Nanobody variants against the actinorhodin acyl carrier protein

The target is the acyl carrier protein of the actinorhodin polyketide synthase from Streptomyces coelicolor.

Target sequence: MATLLTTDDLRRALVECAGETDGTDLSGDFLDLRFEDIGYDSLALMETAARLESRYGVSIPDDVAGRVDTPRELLDLINGALAEAA

Starting nanobody (VHH): EVQLVESGGGVVQPGRSLRLSCAASGFLFRLYEMHWVRQAPGKGLEWIGNIDLDGDTNYNPSLKSLVTISRDDSTNTLYLQMNSLRAEDTAIYYCARGSLGASGGLDDLAYWGKGTLVTVSS

In silico complex, binder last:
Amino acid sequence: MATLLTTDDLRRALVECAGETDGTDLSGDFLDLRFEDIGYDSLALMETAARLESRYGVSIPDDVAGRVDTPRELLDLINGALAEAA
Amino acid sequence: EVQLVESGGGVVQPGRSLRLSCAASGFLFRLYEMHWVRQAPGKGLEWIGNIDLDGDTNYNPSLKSLVTISRDDSTNTLYLQMNSLRAEDTAIYYCARGSLGASGGLDDLAYWGKGTLVTVSS
């Protein structure tokens, strides 16, 4: 029923939305790093959220997407939405 | 699991003040609009007000001068301050989780606490 995002699914989405930054390194343990510290501003977060919304069929308001502090929070928010939709 | 637990209710005398608390768990509290609703005996639900993720509040116009809603995102706690309580304020007071980020009406309130009873009586 619900297909939850893995850490690798999230990593891929974040790298895709960062786009042109070859220096973005999410290969390590990135879930508890702050988005600001790994180079994601509010616009990049909203773009990432929009991609995840489309891919997984969830809804993340823009004012929420830009306020997520860590990748773990984003993962939990998306997976929570998927679990509720099931 | 989303949980909302109200506390602070009890028997109070008319004219007194009371602060209710709602302890939230199981979700990113700071990202949700939160609501207070009450139900007097034999009456329907009466919306008291809400508070959004920026701390901005909206109140039922009939109650605006009597209540204040606040939130503490560091403790995941929602508060309702009630002043100058009257017998007609006797009710079960519920907290409820609103929409993620977006302002919603009562139609979006799917998660409620069990309520805390406030009885205003001499």

Numbering is sequential along each chain and follows no antibody scheme. The site on the target spans helices and loops. It combines a nonpolar patch (Ile60, Pro61, Val64, Leu77, Ala81) with Arg67 and the acidic Asp69, Glu73, Asp76 and Glu84.

In the starting binder, CDR1 places Leu28, Arg30 and Leu31 on this site. Leu53 and Asp54 of CDR2 meet target Arg67, while CDR3 pairs Arg97 with target Glu84 and sets Leu100 on the nonpolar patch. Each trial edits the template, meaning the best design so far. All structures and binding effects are computed rather than measured, and may be mistaken.

1. R30K, S99R and L100V together are predicted to impair binding. In the template, Arg30 forms salt bridges with target Asp69 and Glu73, Leu100 rests on target Pro61, Val64 and Leu77, and Ser99 has no lasting contact. The variant cannot be placed reliably, so its new contacts are unknown and no single edit takes the blame. The starting design remains the template.

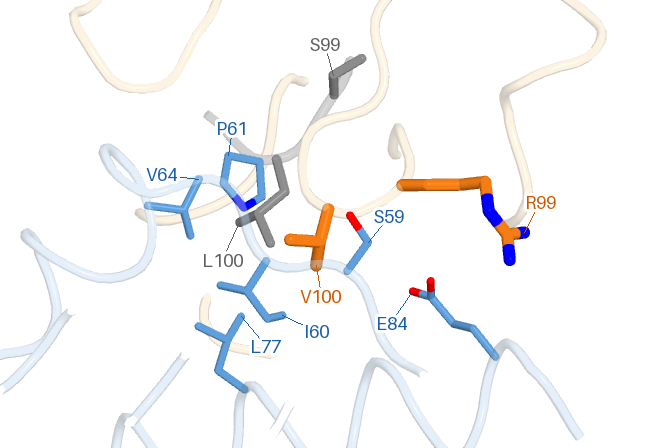
L100V and S99R near target Pro61, Val64, Leu77 and Glu84, with old side chains in gray, new ones in orange and target residues in blue. Each close-up shows one of several predicted models, with close polar atoms joined by dashes; the text counts only contacts that most of the models share.

2. With R30F, R97K and A102I, the design is far less likely to bind, by the model. Its position on the target is uncertain. Phenylalanine cannot replace the salt bridges of Arg30, a plausible cost, but the edits also shorten the partner of target Glu84 and enlarge Ala102, which grazes target Asp63. None is kept.

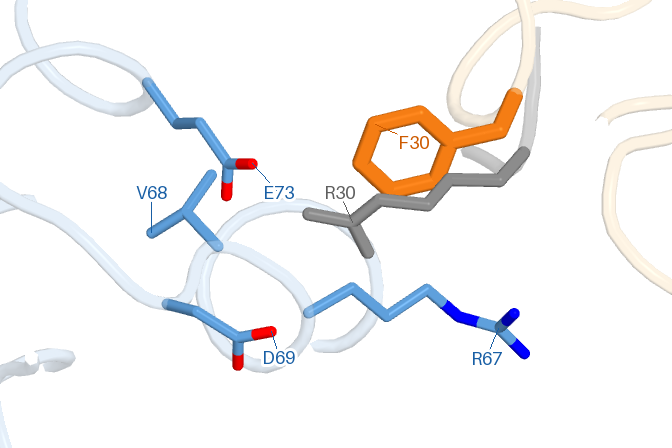
R30F beside target Arg67, Asp69 and Glu73.

3. R30K, L100I and A102I give a poorer predicted binder, and the template stands. Lysine keeps the charge that faces target Asp69 and Glu73, and isoleucine keeps position 100 nonpolar, though with a different shape. Without a dependable model of this complex, the contacts do not explain the loss.

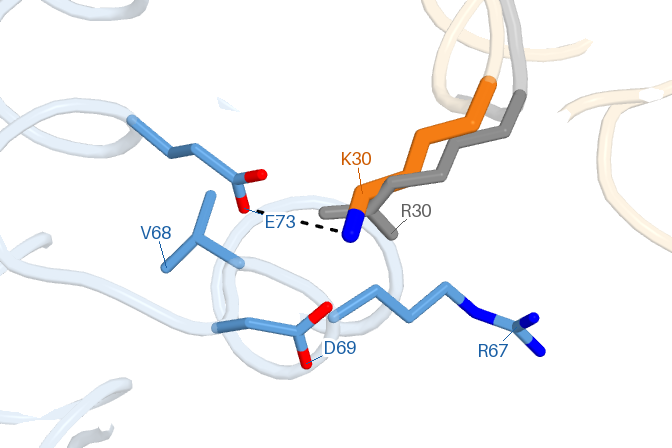
R30K with target Arg67, Val68, Asp69 and Glu73.

4. The combination of L28V, L53D and L100S is expected to be a much weaker binder and is dropped. All three leucines touch the target in the template: Leu28 at Glu73 and Leu77, Leu53 at Arg67, and Leu100 at the nonpolar patch. No clear binding mode emerges for the variant. Losing so much hydrocarbon surface at once is a likely cause.

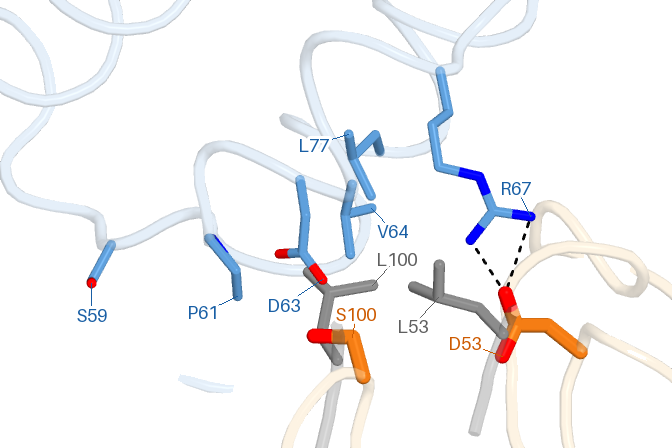
L100S and L53D among target Pro61, Val64, Arg67 and Leu77.

5. A102V leaves predicted binding about the same. Ala102 in CDR3 only brushes target Asp63, and valine makes no persistent contact, so its extra methyl groups appear to have nothing to cover. The template keeps alanine.

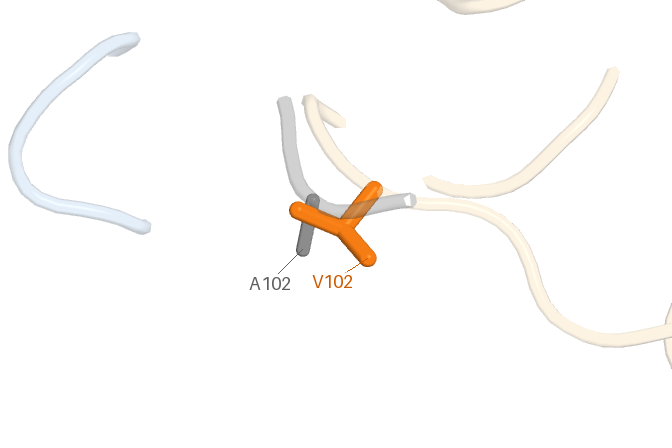
A102V, with no target residue close enough to draw.

6. L28P, R30K and L100V are predicted to improve binding slightly. Pro28 stays against target Glu73 and trades Leu77 for Asp76. Lys30 retains the salt bridges to target Asp69 and Glu73 but lacks arginine's hydrogen bond to the Arg67 backbone. Val100 keeps target Leu77, moves from Pro61 and Val64 to Ile60, and gains a backbone hydrogen bond to Glu84. Binder Leu53 also picks up target Val64. The smaller side chains may let the loops settle differently. All three edits enter the template.

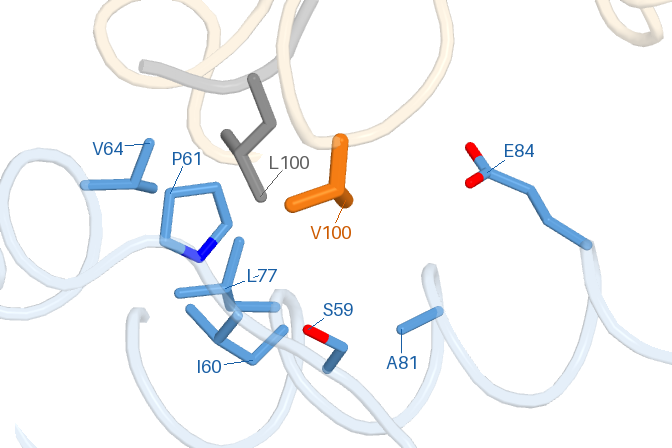
L100V with target Ile60, Pro61, Val64, Leu77 and Glu84.

7. K30N alone is predicted to destabilize the complex severely. Lys30 pairs with target Asp69 and Glu73, whereas the shorter, neutral asparagine cannot form salt bridges, and the variant has no trustworthy placement. This suggests that a positive charge reaching these acids anchors CDR1. Lys30 stays.

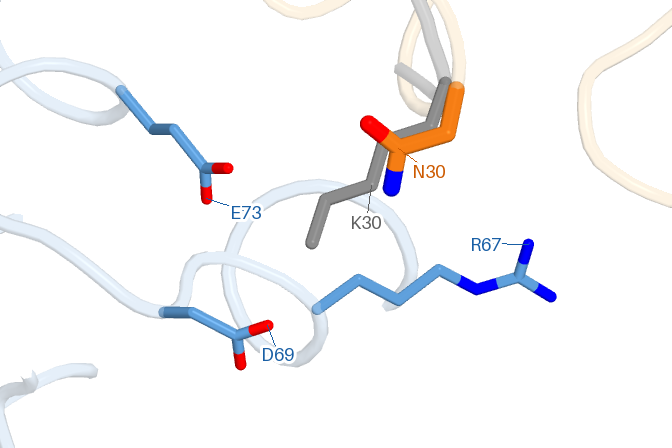
K30N next to target Arg67, Asp69 and Glu73.

8. G98S makes the design about as likely to bind as the template, by the model. Either residue at this CDR3 position only skims target Glu84. Binder Lys30 gains a hydrogen bond to the backbone of target Arg67 without evident benefit, and the edit is not adopted.

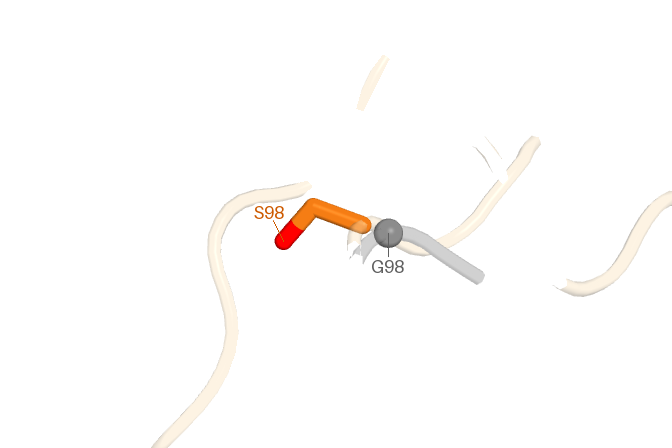
G98S, with no target residue near enough to appear.

9. F29I, D54F and D56K yield a far poorer predicted binder, and the template is unchanged. Asp54 lies near the like-charged target Asp63 but forms a salt bridge with target Arg67, which phenylalanine cannot do. Phe29 and Asp56 have no stable target contact, although Phe29 could support the shape of CDR1. The lost bridge is a reasonable suspect, but the new complex is too uncertain to confirm it.

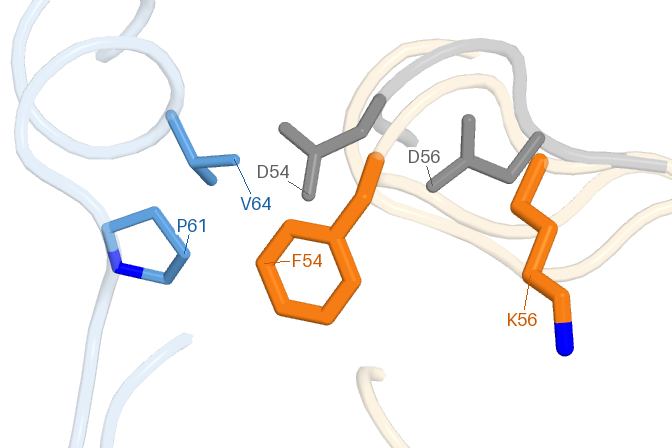
D54F and D56K near target Pro61 and Val64, with the old binder overlaid on the new pose.

10. After P28T, K30R and Y32W, the design is expected to be a weaker binder. In the template, Pro28 lies against target Glu73 and Asp76, and Tyr32 against target Leu77; the variant's contacts are unresolved. Arg30 pairs with the target's acids in the starting design, so the loss of proline's rigidity or the bulk of tryptophan may matter more. The edits are set aside.

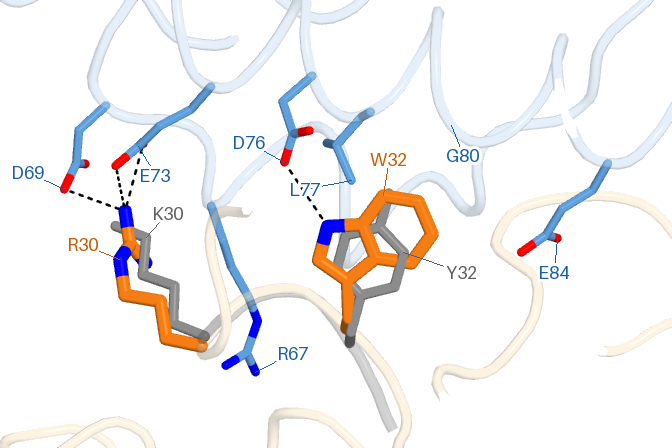
Y32W and K30R with target Asp69, Glu73, Asp76 and Leu77.

11. S99R, V100H and G101W make binding less likely, by the model, and are not retained. Val100 sits on target Ile60 and Leu77, while Ser99 and Gly101 lightly touch target Glu84 and Pro61, respectively. The edited binder finds no convincing position. A polar ring on the nonpolar patch, or a large indole in place of flexible glycine, could disturb the fit of CDR3.

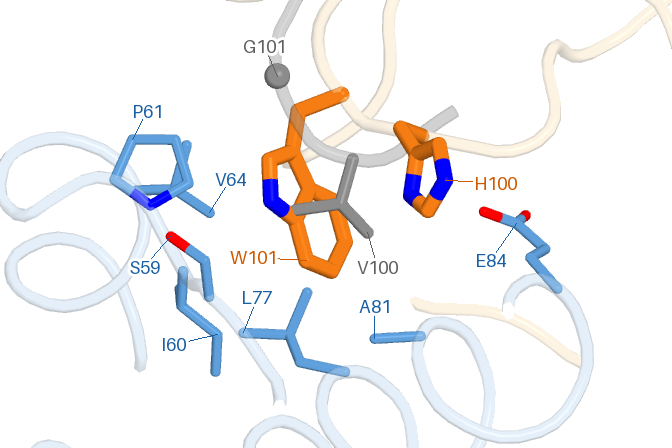
V100H and G101W near target Ile60, Pro61, Leu77 and Glu84.

12. S99R on its own is predicted to stabilize the complex and joins the template. Where serine hardly reaches target Glu84, arginine lies against it. The longer side chain probably adds contact, and its charge may suit the acidic surface, although no salt bridge is modelled for it. This design differs from the trial 1 variant only by L28P, so Pro28 is favored over leucine in this setting, perhaps because it stiffens CDR1.

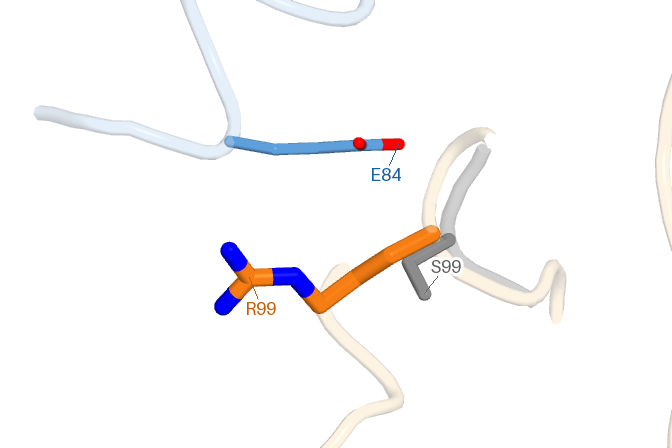
S99R beside target Glu84.

13. P28K, L31I and R99D are predicted to impair binding. The binder shifts, and Lys28 takes over the salt bridges to target Asp69 and Glu73 from Lys30, also hydrogen bonding to the Arg67 backbone. Ile31 keeps target Arg67 but exchanges Leu77 for Val64. Asp99 touches target Gly80 and Glu84, bringing like charges together, and binder Arg97 loses its bridge to Glu84. Repulsion and the loss of proline may outweigh the new packing of binder Val100 and Ala102 on target Pro61 and Glu84. The template stands.

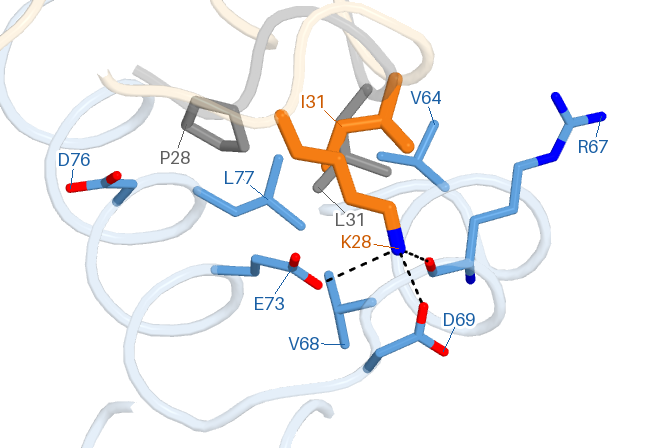
P28K and L31I among target Val64, Arg67, Asp69, Glu73 and Leu77.

14. L53V gives a comparable predicted binder. The shorter valine keeps target Arg67 but no longer reaches Val64. Binder Leu31 gains contact with target Val64 and Val68, which may compensate, and binder Asp54 comes close to the like-charged target Asp63. Leu53 remains in the template.

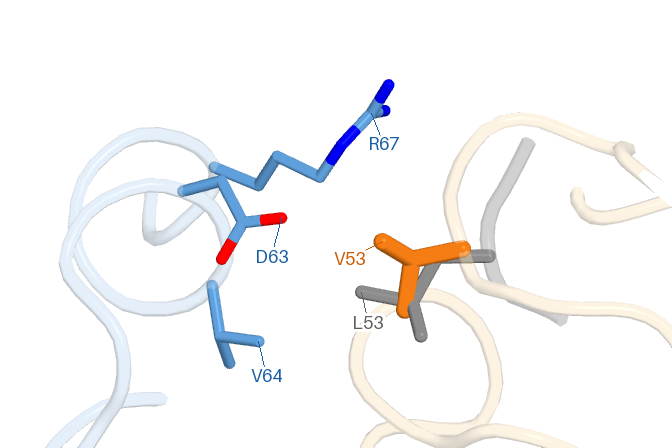
L53V with target Asp63, Val64 and Arg67.

15. With R99N, V100I and D107E, the design is expected to be a slightly stronger binder and becomes the template. Asn99 rests on target Glu84 as arginine does. Ile100 keeps valine's contacts with target Ile60, Leu77 and Ala81, along with the backbone hydrogen bond to Glu84. Position 107 in CDR3 has no regular contact either way, and binder Arg97 loses its salt bridge to Glu84. These contacts do not explain the small gain.

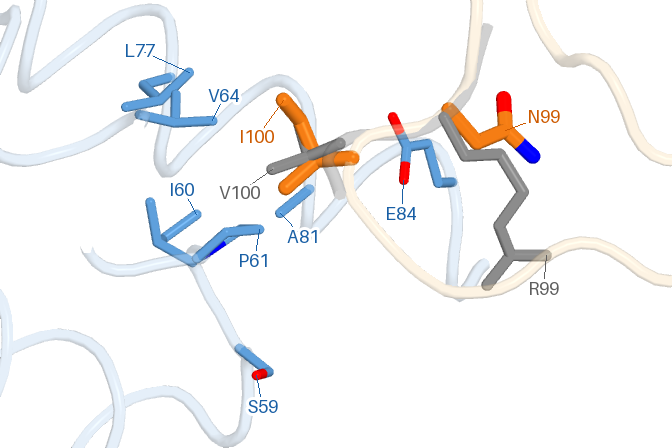
V100I and R99N near target Ile60, Leu77, Ala81 and Glu84.

16. I100V is predicted to leave the stability of the complex essentially unchanged. Valine keeps target Ile60 and the backbone hydrogen bond, but leans on Glu84 in place of Leu77 and Ala81. Binder Arg97 regains its bridge to Glu84, while binder Leu31 loses target Leu77. Isoleucine's extra carbon therefore seems to matter little by itself. The template keeps Ile100.

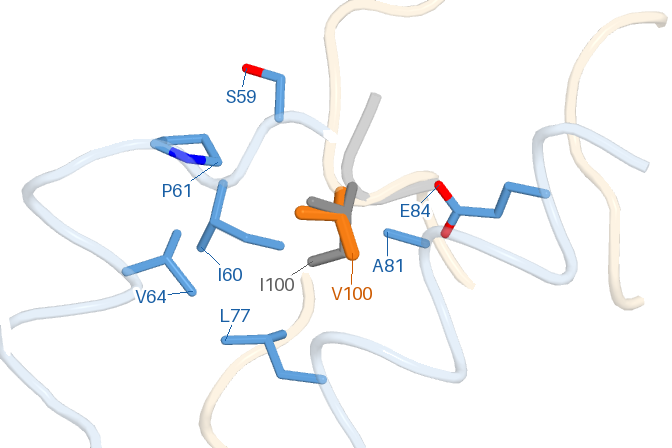
I100V with target Ile60, Leu77, Ala81 and Glu84.

17. N58D, N99P and I100V together have little effect on predicted binding and are not carried forward. Position 58 in CDR2 holds no sustained contact before or after. Pro99 touches target Glu84 more lightly than asparagine, Val100 preserves the contacts of Ile100, and binder Arg97 again bridges to Glu84. Small losses and gains may cancel.

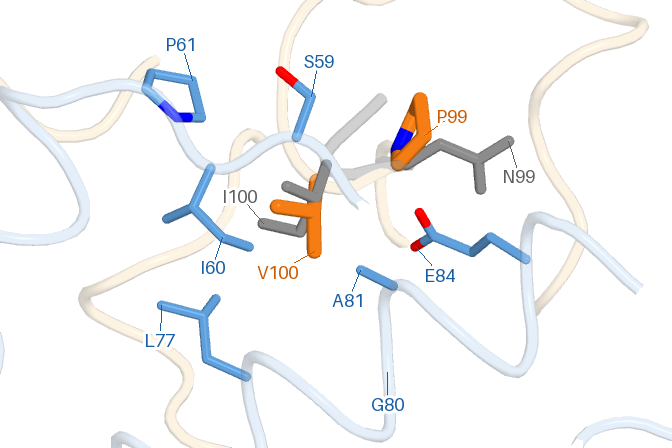
I100V and N99P near target Ile60, Leu77, Gly80, Ala81 and Glu84.

The best design overall is the template from trial 15, which differs from the start by L28P, R30K, S99N, L100I and D107E. It is a far better predicted binder than the starting design, and its modelled interface carries moderate confidence.

Final sequence: EVQLVESGGGVVQPGRSLRLSCAASGFPFKLYEMHWVRQAPGKGLEWIGNIDLDGDTNYNPSLKSLVTISRDDSTNTLYLQMNSLRAEDTAIYYCARGNIGASGGLEDLAYWGKGTLVTVSS

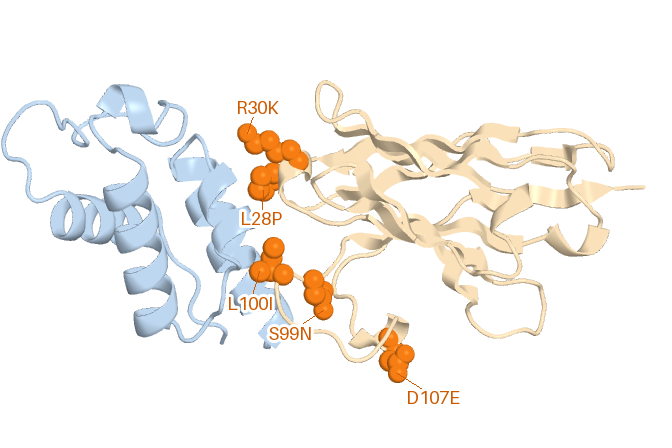
The whole final complex, with the target in pale blue, the binder in pale orange and side chains that differ from the start as orange spheres.

The predictions favor a long, positively charged side chain at binder position 30, facing target Asp69 and Glu73. Lysine and arginine both make these salt bridges, and replacing lysine with asparagine is the most damaging edit tested alone. Nearby, the favored arrangement has proline at 28 against target Glu73 and Asp76, with Leu31 and Tyr32 covering target Leu77. In CDR2, leucine or valine at 53 and aspartate at 54 meet target Arg67 through packing and opposite charge.

In CDR3, the predictions favor valine or isoleucine at 100, with the side chain on the patch around target Ile60 and Leu77 and the backbone bonded to Glu84. Arginine or asparagine at 99 adds contact with Glu84, though proline is tolerated in combination, and the Arg97 salt bridge appears dispensable. Small edits at 98 and 102 make little difference.

The clearest thing to avoid is a neutral residue at 30. On the less direct evidence of combined edits, the predictions also disfavor polar residues at 100, an acid at 99 beside target Glu84, and bulky aromatics in place of Asp54 or Gly101.